Student: Which surface of the target, ribosome-binding factor A from Anaerofustis, does this minibinder cover?

Tutor: Its two helices lie across a target helix with exposed leucines, a neighbouring strand and a nonpolar patch containing methionines, with charged residues around the rim. All structures and outcomes here are a prediction model's expectations, not measurements, and real binding may differ.

Student: The target sequence is: MGYRIERVNELIKNELSLLIELELNDPRLKEAIISVVRVKATPDLKYAKVYVSVMGENNKKEEIIGVLDKAKGFLRKSIAKVLNTRNTPELIFELDNSLDYAMHIDEVLAGLDIKDDEYDR

The starting binder is: NDEDEEEEEKRIREVFKEAKKKVLKKAERLLKKGLITREELERAVNFHMREFEEIVRSKLEQQ

What do the binder substitutions N46F, H48Y and R50S do?

Tutor: Binder His48 hydrogen-bonds to target Ser35 and the Ile34 backbone, while the other two have no steady partner. The design scores far below the parent, the best design so far, and cannot be placed reliably. Tyrosine may be too bulky beside the strand.

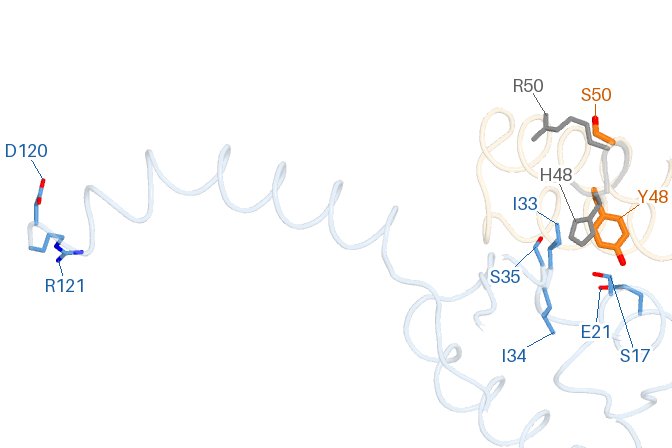
H48Y and R50S near target Ile34 and Ser35, with old side chains gray, new ones orange and target residues blue. In every panel, a dashed line is a polar contact in that particular model; some don't hold up in repeat predictions, and the text doesn't count them.

Student: What about F16L, K26V, A44V and R50D?

Tutor: Binder Phe16 rests on target Leu18, and Ala44 on target Ile33 and Met55. Binder Lys26 pairs with target Glu21, touches Ile33 and hydrogen-bonds to the Leu29 and Ala32 backbones. The modelled interaction gets much weaker, with no dependable pose. Losing the lysine's network is one plausible cause.

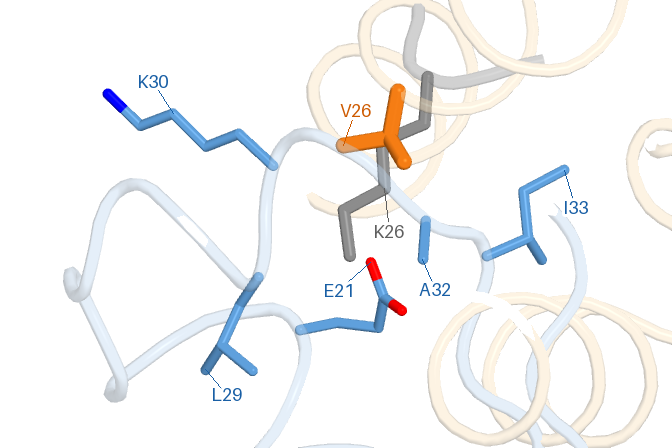
K26V, overlaid on the parent's pose, near target Glu21, Leu29 and Ala32.

Student: And K59H with Q62N?

Tutor: Binder Lys59 forms a salt bridge with target Glu15, and Gln62 grazes target Arg7 and Leu11. The predicted effect is negative. Neither replacement holds a contact, perhaps because both are shorter.

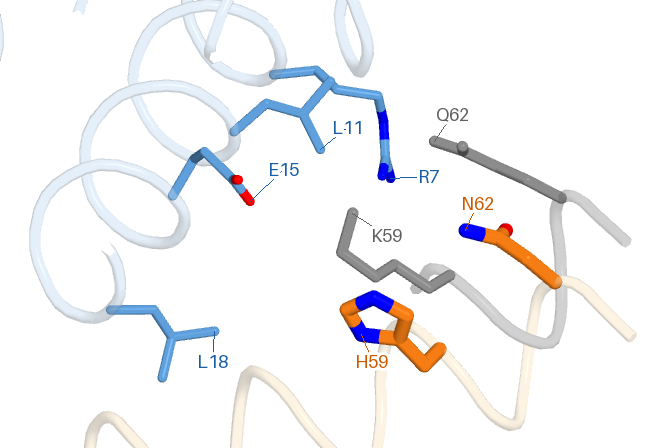
K59H and Q62N near target Arg7, Leu11 and Glu15.

Student: How do F47A and F52L fare?

Tutor: Binder Phe47 lies against target Ser35 and Leu99, while Phe52 skims target Ser17 and Glu21. This scores below the parent, and its placement is uncertain. The smaller side chains probably leave space unfilled.

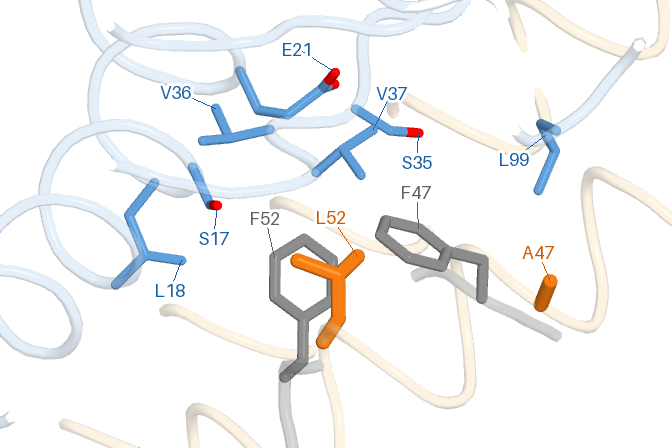
F47A and F52L near target Ser17, Glu21, Ser35 and Leu99.

Student: What happens with K26F and R50K?

Tutor: Binder Lys26 ties into target Glu21 and nearby backbone, whereas Arg50 has no steady partner. The predicted effect is strongly negative, and no convincing pose emerges. Like valine, phenylalanine lacks the charged amino group this site seems to need.

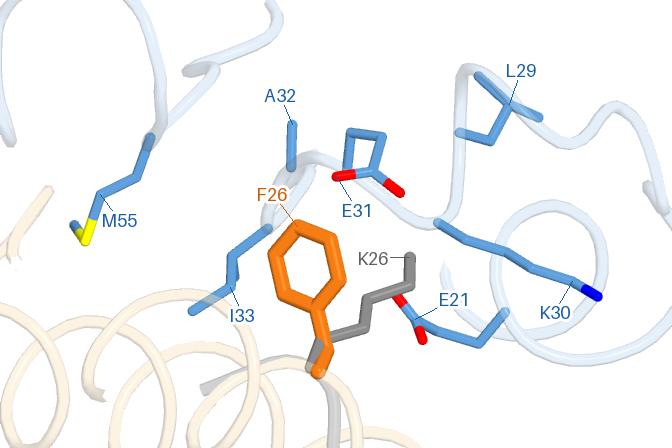
K26F, overlaid on the parent's pose, near target Glu21, Leu29 and Ala32.

Student: And I36M with R50V?

Tutor: Ile36, in the binder's loop, touches target Met55. The design scores about level with the parent, which stays. Methionine keeps that contact and valine makes none, suggesting that losing binder Arg50 does not explain the earlier drops.

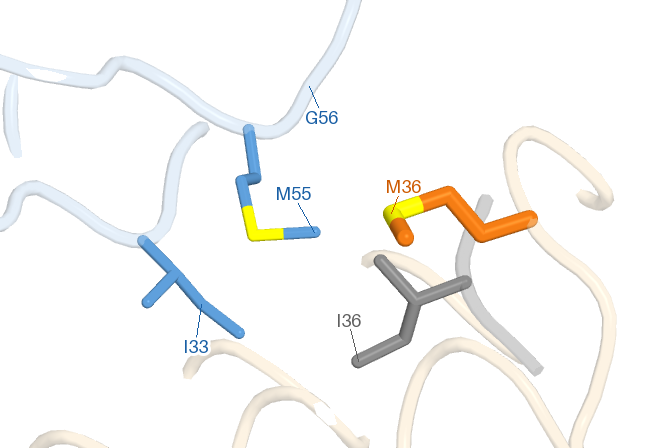
I36M near target Ile33, Met55 and Gly56.

Student: What do L35K and R43V do?

Tutor: Binder Leu35 leans on target Glu57, and Arg43 on target Met103. The modelled interaction gets stronger, making this the parent. The lysine keeps its neighbour and adds a salt bridge to target Glu31, while the valine nestles against target Met55 and Met103. Either complementary charge or nonpolar packing could be responsible.

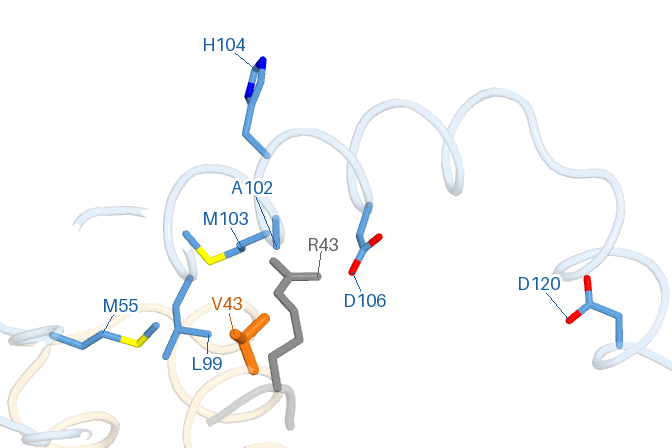
R43V near target Met55, Leu99 and Met103.

Student: How about F16Y and E51D?

Tutor: Binder Phe16 covers target Leu18, and Glu51 pairs with target Lys13. The result scores below the new parent. Aspartate keeps the pairing and hydrogen-bonds to target Ser17, but tyrosine loses its contact, and the bridge to target Glu31 goes. The added hydroxyl may suit the leucine surface poorly.

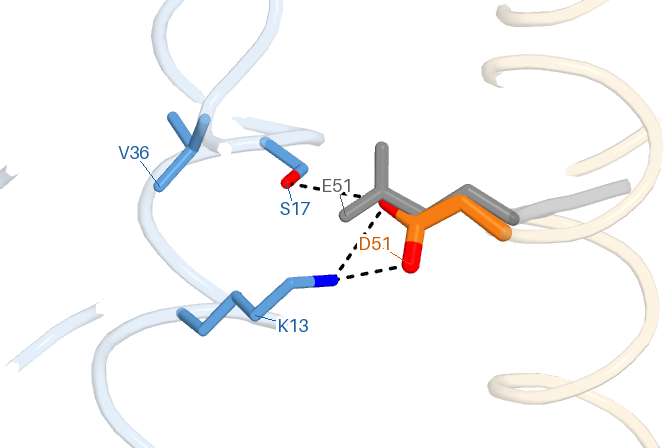
E51D near target Lys13, Ser17 and Val36.

Student: What comes of L30I, E39R, H48F and E51Q?

Tutor: Binder Leu30 touches target Glu31, Ala32 and Ile33, and Glu39 meets target Met103, close to the like charge of Glu107. Binder His48 holds the strand, and Glu51 target Lys13. The predicted effect is negative. Arginine and glutamine find the target backbone at Asp106 and Val36, but isoleucine loses target Ile33, and phenylalanine leaves the strand for target Glu21. The lost bonds may outweigh the new ones.

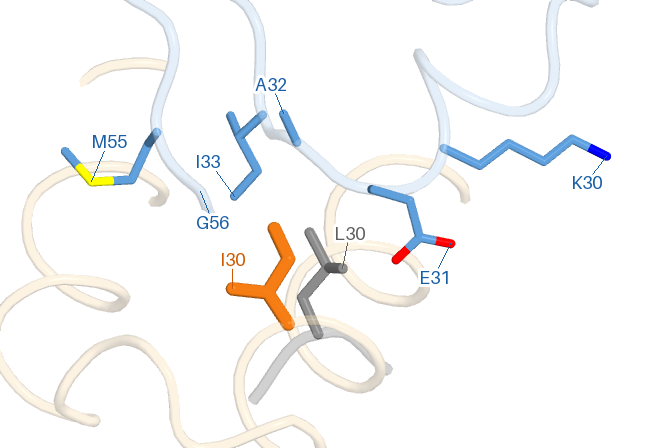
L30I near target Glu31, Ala32 and Ile33.

Student: And H48F with E51D?

Tutor: The old residues again hold the target's strand and Lys13. The modelled interaction gets weaker. Aspartate preserves the salt bridge while phenylalanine finds no steady partner, which points toward the missing strand hydrogen bonds.

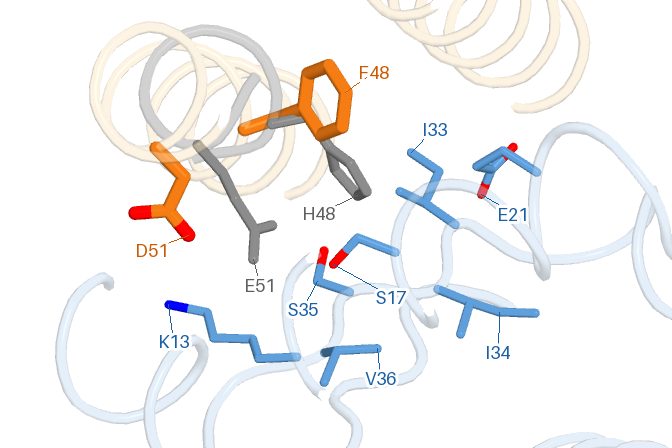
H48F and E51D near target Lys13, Ile34 and Ser35.

Student: What about F16Y, L30R, K35W and E51I?

Tutor: In order, the originals touch target Leu18, the stretch around Ala32, Glu31 with Glu57, and Lys13. This design scores far below the parent. Tyrosine disengages, arginine bonds to the target's Glu31 backbone, tryptophan only brushes Glu57, and isoleucine meets Ser35. Binder Lys26 also loses its salt bridge, so the first helix may have shifted.

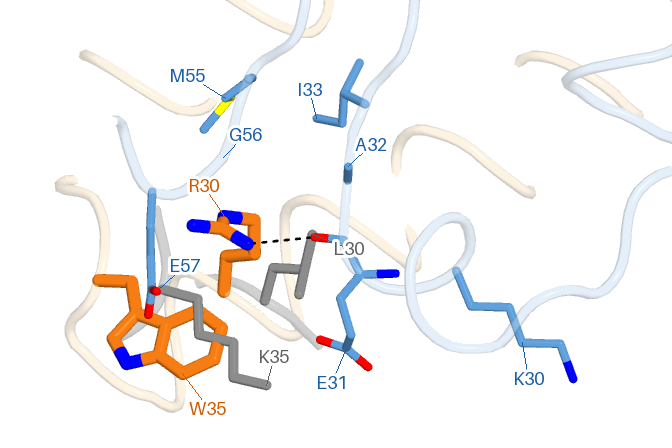
L30R and K35W near target Glu31, Ala32 and Glu57.

Student: How do E18L and E39N fare?

Tutor: Binder Glu18 touches target Leu22, and Glu39 sits on target Met103 near Glu107. The predicted effect is roughly neutral, so the parent stays. Leucine keeps the packing, while asparagine sheds both contact and repulsion, possibly an even trade.

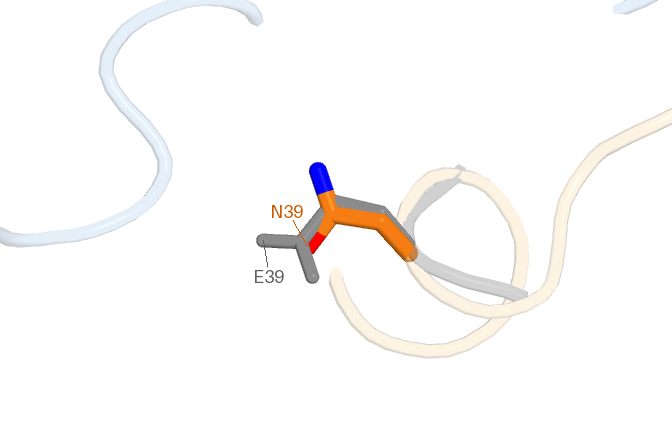
E39N, with the parent overlaid on the new pose and no target residue close enough to draw.

Student: And E18W with E54P?

Tutor: Binder Glu18 rests on target Leu22, while Glu54 has no steady partner. The modelled interaction gets much weaker. Tryptophan keeps the contact, but binder Phe16, Ala19 and Lys22 lose their packing on the target leucines. Proline may distort the second helix, or the large ring may displace the first.

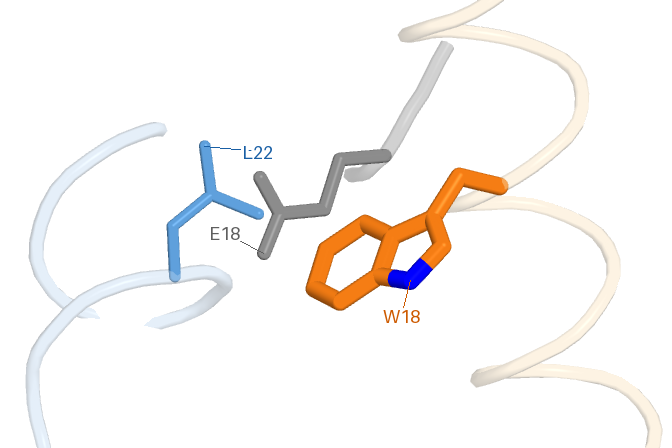
E18W near target Leu22.

Student: What do V15T and L41A do?

Tutor: In this parent, binder Val15 only grazes target Leu18 and Leu22, and Leu41 has no steady partner. The design scores above the parent and replaces it. Threonine just brushes target Leu22 and alanine makes no contact, so the contacts do not explain the gain.

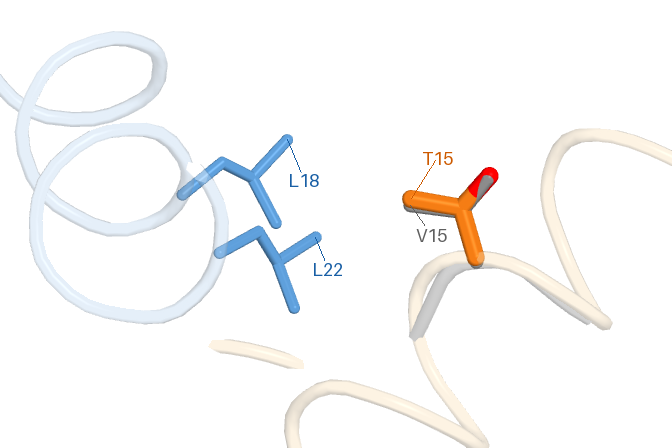
V15T near target Leu18 and Leu22.

Student: How about K35E and F52L?

Tutor: Binder Lys35 now lies against target Glu57, and Phe52 skims target Ser17 and Glu21. The predicted effect is negative. Glutamate sits close to target Glu31 and Glu57, and leucine only grazes target Leu18. Repulsion is plausible, though F52L also appears in an earlier decline.

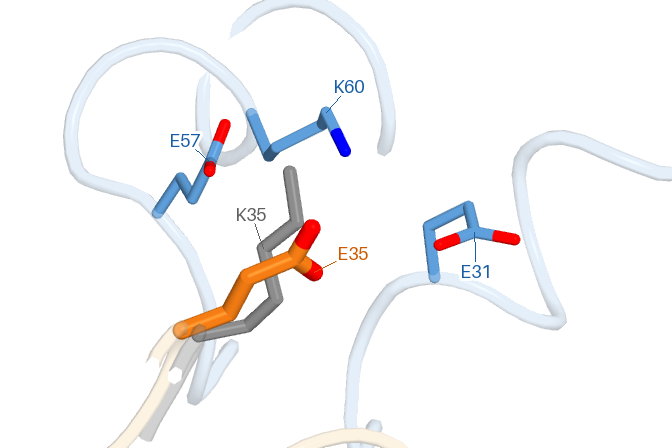
K35E near target Glu31, Glu57 and Lys60.

Student: What happens with K33E, E39K, H48N and S58E?

Tutor: Binder Lys33 brushes target Glu31, Glu39 sits by target Met103 and Glu107, His48 holds the strand, and Ser58 is free. The modelled interaction gets stronger, and all four carry forward. Asparagine preserves the strand hydrogen bonds, and lysine keeps target Met103 without the repulsion. Binder Glu58 gains a salt bridge to target Arg7 and a hydrogen bond to Asn14. Together these apparently outweigh new like-charge encounters with target Glu10 and Glu31.

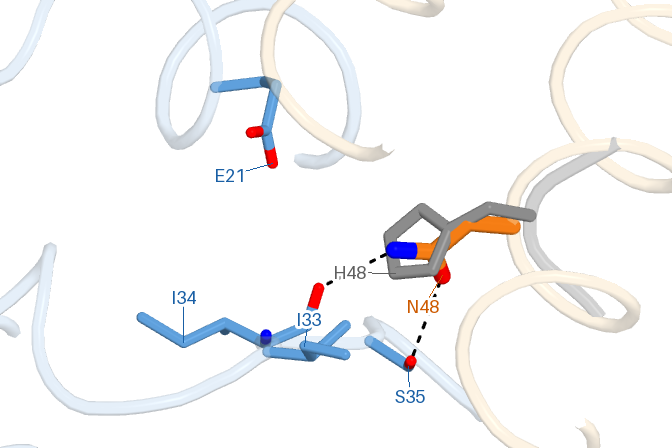
H48N near target Ile33, Ile34 and Ser35.

Student: And E18R, E51L and V56E?

Tutor: Binder Glu18 touches target Leu22, Glu51 pairs with target Lys13, and Val56 is free. The predicted effect is positive, giving a new parent. Arginine keeps the packing, glutamate stays free, and leucine lightly touches target Lys13, Asn14, Ser17 and Val36. Binder Lys26 and Phe47 gain packing on target Ile33 and Val36, respectively, so better seating may compensate for the lost salt bridge.

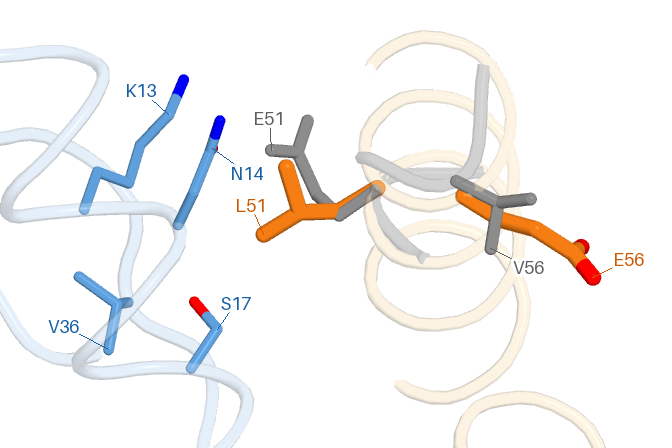
E51L and V56E, with target Lys13, Asn14, Ser17 and Val36.

Student: What about K21E and K59R?

Tutor: Binder Lys21 is free, and Lys59 by now only grazes target Leu18. The modelled interaction is essentially unchanged, and the parent stays. Glutamate makes no contact and arginine pairs with target Glu15, so that bridge seems to add little here.

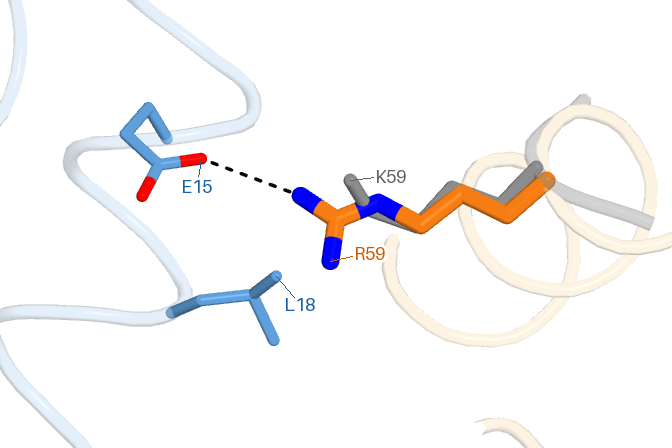
K59R near target Glu15 and Leu18.

Student: How do F16A and A27G fare?

Tutor: Binder Phe16 covers target Leu18, and Ala27 brushes target Ile33. This scores below the parent. Alanine hardly reaches the leucine, although binder Thr15 now meets it, and glycine keeps only a glancing contact. Lost ring packing or a more flexible helix could explain it.

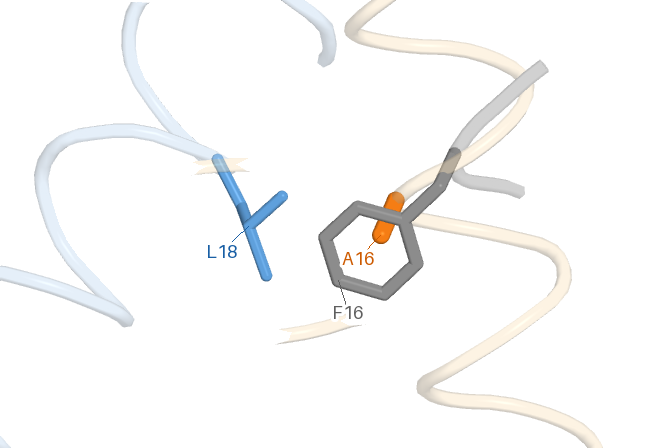
F16A near target Leu18.

Student: Which design is best overall?

Tutor: It carries V15T, E18R, K33E, L35K, E39K, L41A, R43V, H48N, E51L, V56E and S58E, and scores far above the start, with a confidently predicted interface. Its sequence is: NDEDEEEEEKRIRETFKRAKKKVLKKAERLLKEGKITRKEAEVAVNFNMRLFEEIEREKLEQQ

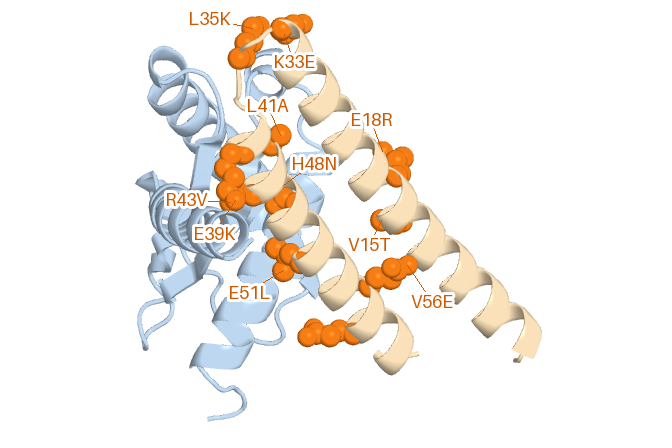
The whole final complex, with the target pale blue, the binder pale orange and side chains that differ from the start as orange spheres.

Student: So what does this target want from a binder?

Tutor: The substitutions come in groups, so individual roles are inferred. The predictions favor binder Lys26 reaching target Glu21 and nearby backbone, and a compact hydrogen-bonding residue, asparagine or histidine, at binder position 48 beside target Ile34 and Ser35.

Around these they favor nonpolar packing: binder Phe16 and Phe52 on target Leu18, binder Phe47 on the strand and target Leu99, and binder Val43 and Ala44 on the methionine patch. Lysine at binder position 35 suits target Glu31 and Glu57, while the salt bridges to target Lys13 and Glu15 appear dispensable.

In the binder, they disfavor nonpolar residues at 26, phenylalanine or tyrosine at 48, replacing the interface phenylalanines, glutamate at 35, and proline or glycine within the helices.